User: The target is the ester cyclase from an Acidimicrobiaceae bacterium.

Target sequence: MTDKRSKPNVERLYECLTDGRYEEARTFLHPDYHSNTQPYETSADALFEEVEAIKQAMTSLKRETILTMVDGDMEVILQRVEGIDPSSGDTVAYRSADFFRKAGDGRFIEHWDAITFDGDDLFDSIEL

Starting minibinder sequence: MSKELARRILENAELTPEDKLLALLVLADRMEESSDVTDEEYEELYDVFADFNRKVREELEAQQ

Modelled complex:
Amino acid sequence: MTDKRSKPNVERLYECLTDGRYEEARTFLHPDYHSNTQPYETSADALFEEVEAIKQAMTSLKRETILTMVDGDMEVILQRVEGIDPSSGDTVAYRSADFFRKAGDGRFIEHWDAITFDGDDLFDSIEL
Amino acid sequence: MSKELARRILENAELTPEDKLLALLVLADRMEESSDVTDEEYEELYDVFADFNRKVREELEAQQ
Repeated sequence: MTDKRSKPNVERLYECLTDGRYEEARTFLHPDYHSNTQPYETSADALFEEVEAIKQAMTSLKRETILTMVDGDMEVILQRVEGIDPSSGDTVAYRSADFFRKAGDGRFIEHWDAITFDGDDLFDSIEL
Repeated sequence: MSKELARRILENAELTPEDKLLALLVLADRMEESSDVTDEEYEELYDVFADFNRKVREELEAQQ
């Protein structure tokens, strides 16, 4: 751990997204950024639109980092996201694992993810 | 590369079995979509994933 070292870029990205600092978030993303898991997420702007939709569905959204990993051109973040469903007042939470591949310039260009909502039994829902 | 990432996930004592499984599912999805992964590398990752899943199921059943 170094004094001038900041947290991994993937964690900084999610802080920007959570705070709505999208122009700062864009600086972490390659012009050809896309998700291989979410077919509608074909650009940074599409990502930002989805994040805004999530914030409307889960108000007072907060994010807790469980783990980050950096391995070559891959950055991984596991996190818990919690908020309030404004239509019911109920707490909604999910966990996600997000993998990002960096292009040669260090900006994220590909994304894969999986999520599970609190209350779902992930082990019963998987197919192996 | 992907095998080492899987190992680091599996060996992390601070992760719950559910967190490990969630991360390994994403890793498997990435491997299926990668054109530069050999059949052997894919089989090795699949074997690691299957072994982990079996062990977690056995552990959960033993806790009951």

Model: All structures and outcomes here are computed predictions, not measurements.

User: How does predicted affinity change with the binder mutations Asp19Glu+Phe49Val?

Model: Predicted affinity rises, and this variant becomes the parent sequence. On helix 2, Glu19 keeps the salt bridge to target Arg95 and adds packing against that residue and target Ile66, plausibly through its longer reach. On helix 3, Val49 gives up phenylalanine's contact with target Leu128. Neither mutation can be credited alone.

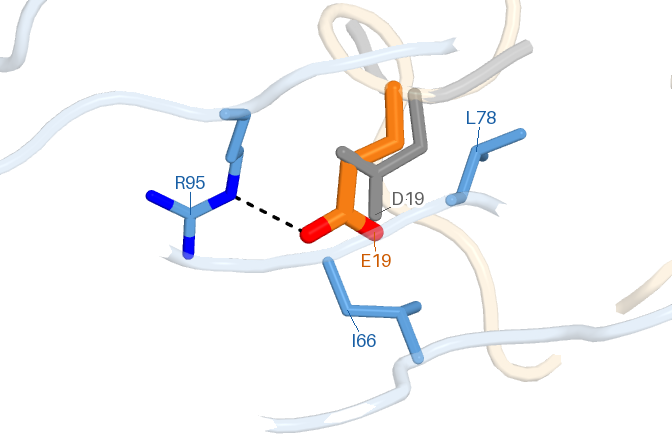
Asp19Glu beside target Ile66, Leu78 and Arg95, with the old side chain gray, the new one orange and target residues blue. Only one of the repeated predictions is pictured each time, with dashes for its possible hydrogen bonds; a bond that most other predictions lack is treated as absent in the text.

User: Does Leu15Gln+Arg57Glu enhance predicted binding?

Model: No, it sharply reduces predicted binding. In the parent sequence, loop residue Leu15 rests on target Leu67 and Leu78, while Arg57 on helix 3 touches target Phe123 and pairs with target Asp124. The variant cannot be placed reliably. Either lost hydrophobic packing or the charge reversal could be responsible.

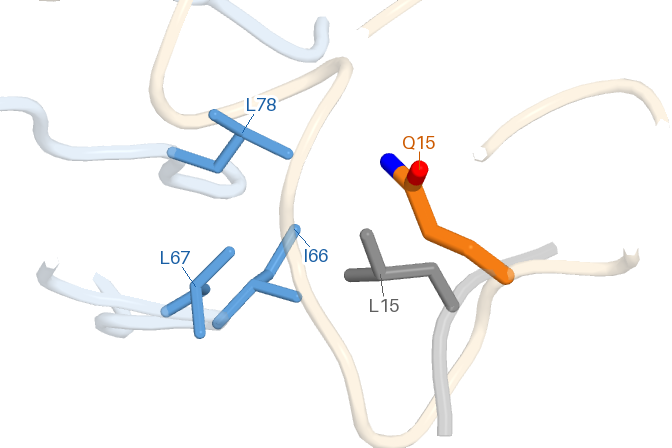
Leu15Gln laid onto the parent sequence's pose, near target Ile66, Leu67 and Leu78.

User: Does Asn53Ile gain or lose predicted affinity relative to the parent sequence?

Model: It gains predicted affinity and is carried forward. Asn53 on helix 3 touches only target Phe123, whereas isoleucine also reaches target Leu128. A nonpolar side chain probably suits this hydrophobic patch better than an amide. Elsewhere, binder Phe52 meets target Phe123 and binder Glu18 gains a hydrogen bond to the target backbone, although binder Arg57 loses its salt bridge.

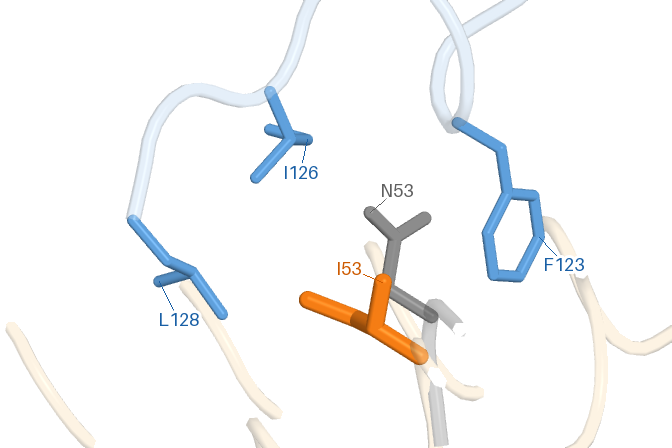
Asn53Ile with target Phe123, Ile126 and Leu128.

User: Classify the prediction for Leu22Met: stronger binder, weaker binder or no change.

Model: A weaker predicted binder. Leu22 on helix 2 sits among target strand residues Arg95 to Ala97 and Ala114 to Thr116, and touches target Leu122. Methionine loses the Ala114 and Leu122 contacts, suggesting that branched leucine fills this site better than a flexible, unbranched chain.

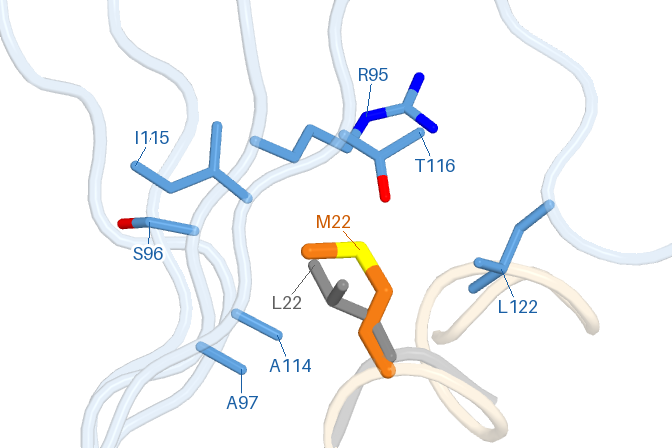
Leu22Met among target Arg95, Ala97, Ala114, Thr116 and Leu122.

User: Is Glu18Tyr expected to make the binder less effective?

Model: Yes, it is predicted to bind less effectively. Glu18, early in helix 2, lies against target Leu122 and Phe123 and hydrogen-bonds to the Leu122 backbone, but is close to the like-charged target Asp121. Tyrosine keeps the packing and hydrogen-bonds to Asp121 instead. That looks favorable, so the contacts do not readily explain the decline.

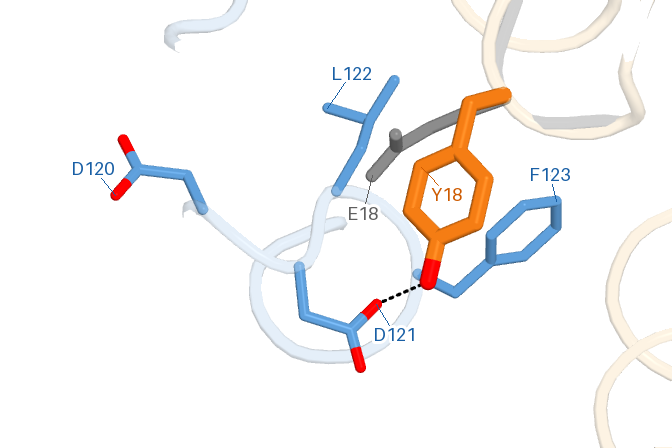
Glu18Tyr near target Asp121, Leu122 and Phe123.

User: Would swapping the parent sequence for Leu25Ile improve the design?

Model: No, it is a lateral change in predicted binding, so leucine stays. Both isomers reach target Leu122 and Ile126 from helix 2, which suggests either can cover this hydrophobic spot. Binder Arg8 and Glu18 lose hydrogen bonds to the target backbone, while Glu18 picks up target Thr116.

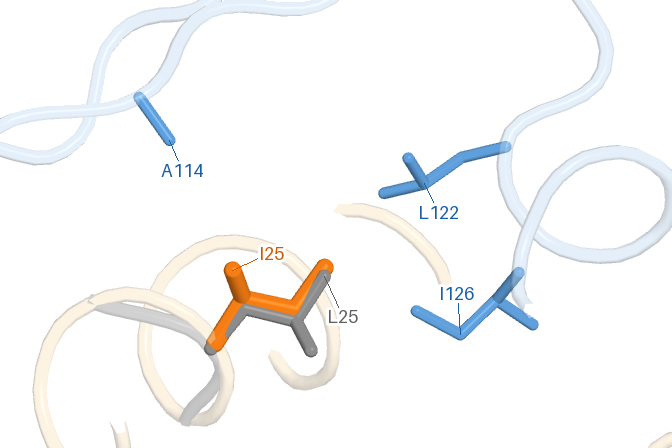
Leu25Ile with target Ala114, Leu122 and Ile126.

User: Describe the change in predicted affinity from Leu15Phe.

Model: Predicted affinity falls steeply. Leucine fits against target Leu67 and Leu78, but phenylalanine yields no dependable arrangement of the complex. Hydrophobicity alone appears insufficient at this loop position, where leucine's size and shape may matter.

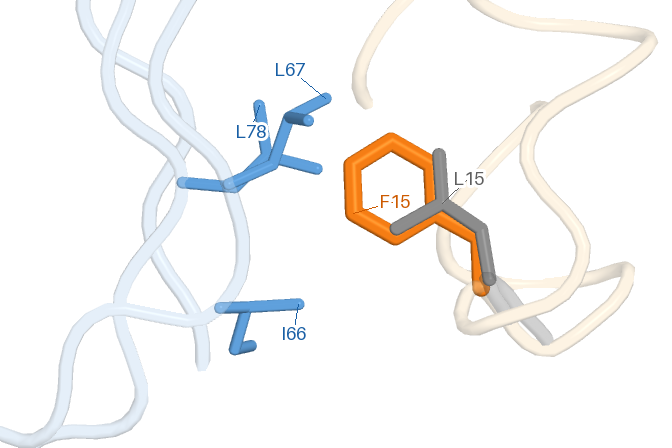
Leu15Phe laid onto the parent sequence's pose, beside target Ile66, Leu67 and Leu78.

User: Does Ala23Gln+Leu24Met enhance modelled binding?

Model: No, it greatly reduces modelled binding. On helix 2, Ala23 originally touches target Leu78. The variant docks differently, with Gln23 against target Leu122 and Phe123, while neither leucine nor methionine at binder position 24 makes a consistent contact. Glutamine may be too large or polar for alanine's place, but this step does not separate the mutations.

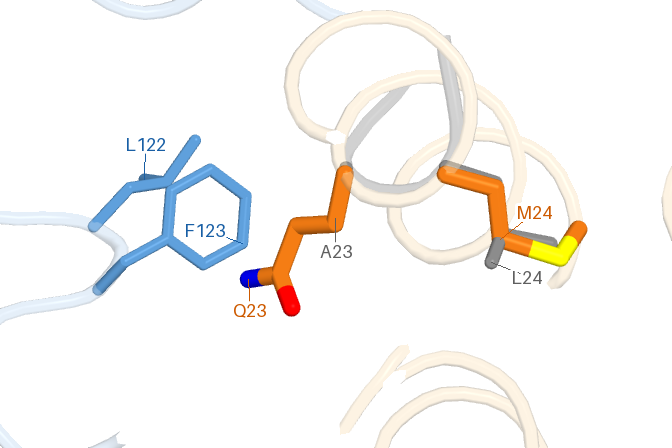
Ala23Gln+Leu24Met near target Leu122 and Phe123, with the old binder laid onto the new pose.

User: Is Arg57Lys predicted to lose or gain affinity?

Model: Neither gain nor loss is predicted, and arginine is retained. Binder Arg57 now hydrogen-bonds to the backbone of target Phe123 and Ile126. Lysine keeps only the Phe123 bond but also leans against that residue, so another long, positive hydrogen-bond donor seems an adequate substitute.

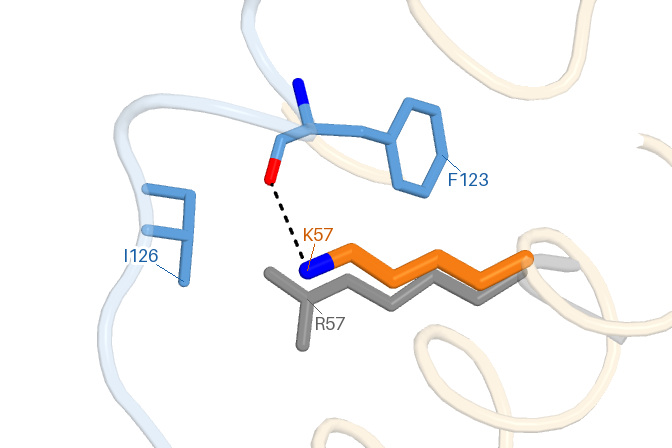
Arg57Lys beside target Phe123 and Ile126.

User: Where does Arg30Gly belong: stronger, weaker or unchanged predicted binding?

Model: Weaker predicted binding. Arg30 on helix 2 lies along target Met74 and Trp112, whereas glycine only grazes target Phe99 and Trp112. Losing the side chain removes packing surface, and glycine's flexibility may also loosen the helix.

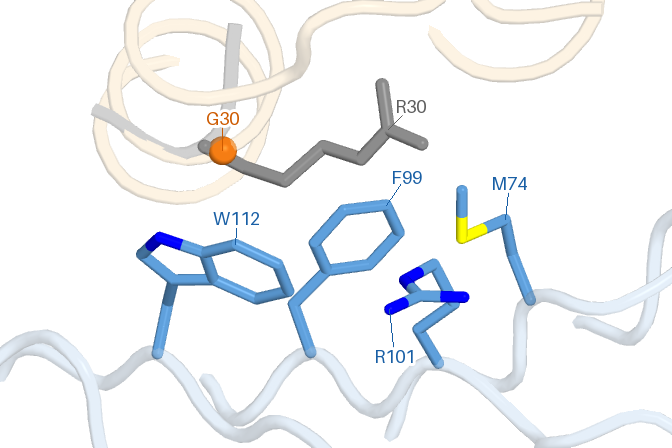
Arg30Gly with target Met74, Phe99, Arg101 and Trp112.

User: Does Val26Ile make the binder less effective in the predictions?

Model: Yes, its predicted binding is far weaker. Val26 on helix 2 nestles among target Ala97, Phe99, Trp112, Asp113 and Ala114. With isoleucine the binder adopts another pose, placing that residue against target Leu78, Arg95 and Phe123. The original pocket may lack room for even one more carbon.

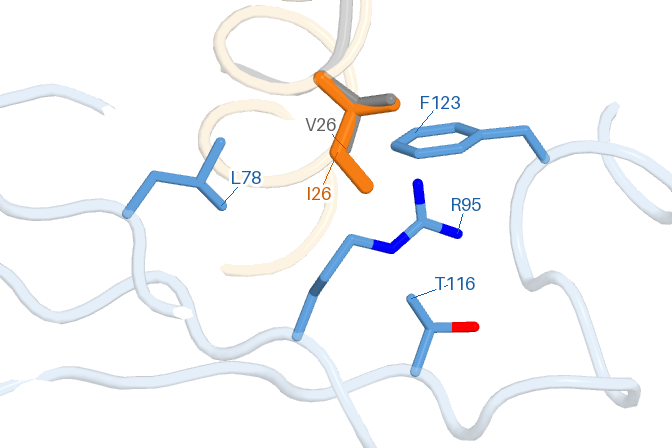
Val26Ile near target Leu78, Arg95 and Phe123, with the old binder laid onto the new pose.

User: Would Leu21Phe be an improvement on the parent sequence?

Model: No, it is a large setback for predicted binding. Leu21 on helix 2 contacts target Leu122 and Phe123, and phenylalanine adds target Ile126. However, binder Glu18 loses its hydrogen bond to target Leu122, and binder Leu25 loses its packing there. The ring may disturb its neighbors' fit, though the contacts hardly explain so large a drop.

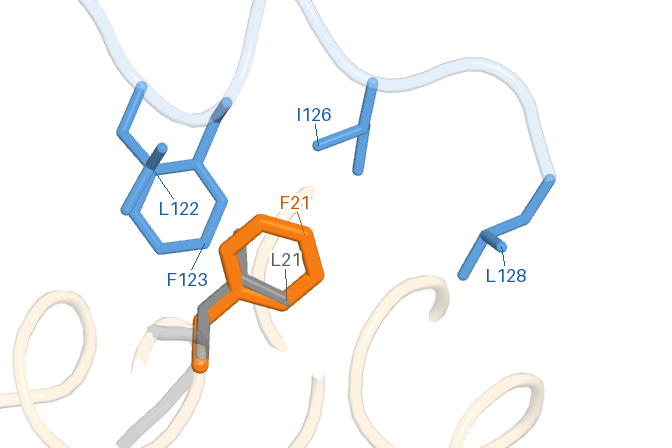
Leu21Phe among target Leu122, Phe123, Ile126 and Leu128.

User: What happens to predicted affinity with Val56Tyr?

Model: Predicted affinity holds steady, and valine stays. Either side chain reaches target Phe123 from helix 3. Tyrosine finds no additional partner, so its bulk appears to be tolerated without benefit.

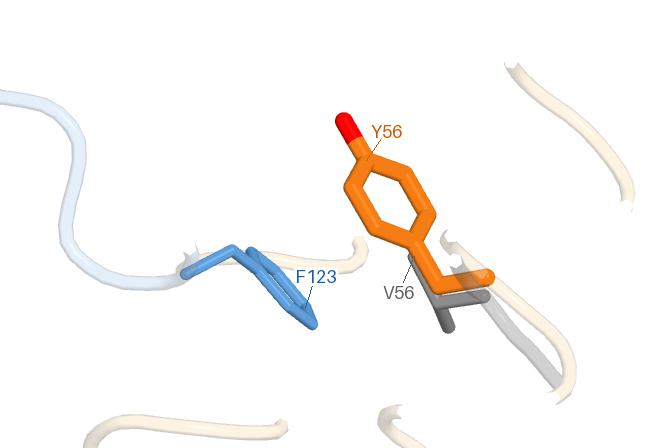
Val56Tyr beside target Phe123.

User: Is Glu18Met predicted to enhance binding?

Model: No, predicted binding drops sharply. The binder shifts, taking residue 18 from target Leu122 and Phe123 to target Ala97, Phe99, Trp112 and Asp113. Binder Pro17, Leu25 and Asp29 also lose contacts. Since tyrosine falls short too, glutamate may help position this end of helix 2, and a negative charge generally suits the start of a helix.

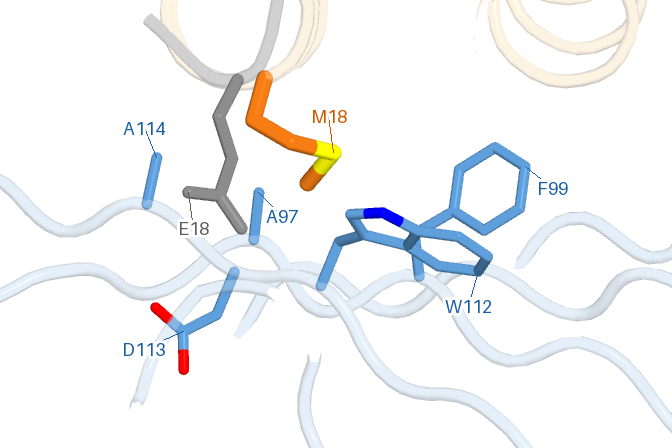
Glu18Met near target Ala97, Phe99 and Trp112, with the old binder laid onto the new pose.

User: Tell me whether Ala23Val+Ile53Val loses or gains computed affinity.

Model: It loses computed affinity. Binder Val23 keeps alanine's contact with target Leu78, though binder Leu15 loses its own. Binder Val53 retains target Phe123 and Leu128 and adds Ile126. With other contacts both appearing and disappearing, there is no clear explanation, and neither mutation can be blamed alone.

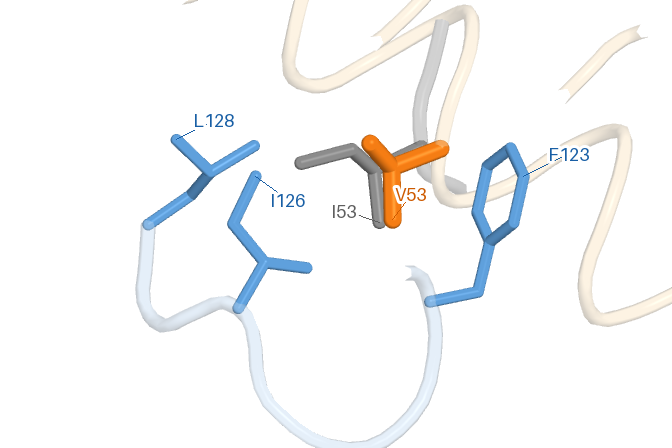
Ile53Val with target Phe123, Ile126 and Leu128.

User: Sort Leu25Trp by its prediction: stronger binder, weaker binder or no change.

Model: It is modelled as a weaker binder. Tryptophan keeps leucine's contact with target Ile126 but trades target Leu122 for Leu128. Given that isoleucine preserves both original contacts and is tolerated, a medium aliphatic side chain probably fits here better than a broad ring.

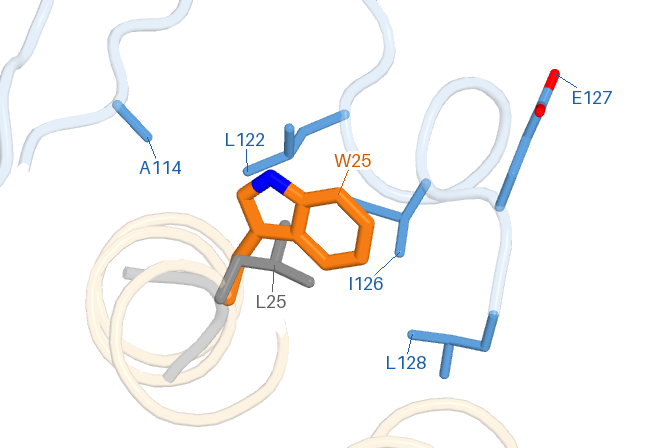
Leu25Trp near target Leu122, Ile126 and Leu128.

User: Is Val26Arg expected to render binding less effective?

Model: Yes, far less effective in the prediction. No trustworthy pose emerges, so the new contacts are unknown. A long, charged side chain is probably a poor match for valine's largely hydrophobic pocket by target Phe99 and Trp112, consistent with the size limit suggested by isoleucine.

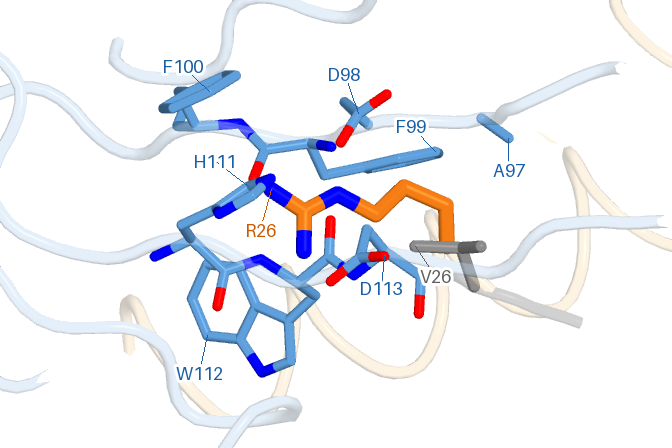
Val26Arg laid onto the parent sequence's pose, among target Ala97, Phe99, Trp112 and Asp113.

User: Would replacing the parent sequence with Arg30Ala improve the design?

Model: Yes, predicted binding improves, and the mutation is kept. Alanine gives up target Met74 but still sits against target Trp112. Unlike glycine, it offers a methyl group and favors a helix, which may explain their opposite outcomes. Its advantage over arginine is not evident from the contacts: binder Glu19 gains target Leu78 as binder Leu15 and Ala23 lose it, but that also happens with glycine.

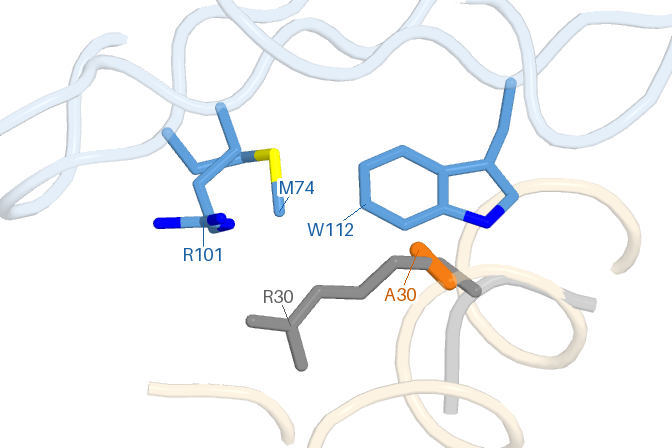
Arg30Ala beside target Met74, Arg101 and Trp112.

User: Which design ranks best overall?

Model: The one carrying Asp19Glu+Arg30Ala+Phe49Val+Asn53Ile. It is predicted to bind far better than the start, and its interface is modelled with confidence.

Final sequence: MSKELARRILENAELTPEEKLLALLVLADAMEESSDVTDEEYEELYDVVADFIRKVREELEAQQ

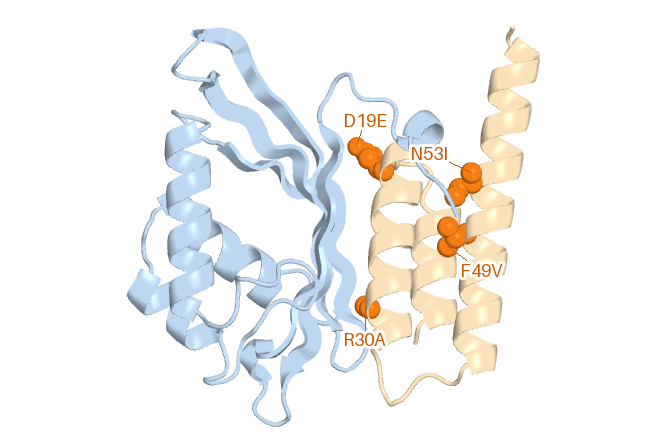
The whole final complex, with the target pale blue, the binder pale orange and side chains that differ from the start as orange spheres.

User: What does this target want from a binder?

Model: The predictions favor closely fitted aliphatic side chains along binder helix 2. Leu22 and Val26 sit on the target's strands around Ala97 and Ala114, while binder Leu21 and Leu25 cover target Leu122, Phe123 and Ile126. They also favor binder Leu15 against target Leu67, Ala30 against target Trp112, and Ile53 on the target's hydrophobic tail. Binder Leu5, Arg8 and Ile9 contact target Met69, but no step tests them.

Among polar binder residues, the predictions favor glutamate at 18 and arginine or lysine at 57, both positions bonding to the target backbone. Glu19 pairs with target Arg95, although its benefit is seen only together with Phe49Val.

Isoleucine at binder position 25 and tyrosine at 56 are tolerated. The predictions argue most strongly against enlarging Val26, placing phenylalanine at 15 or 21, or placing methionine at 18. They also disfavor tyrosine at 18, methionine at 22, tryptophan at 25 and glycine at 30, as well as both paired changes that enlarge Ala23.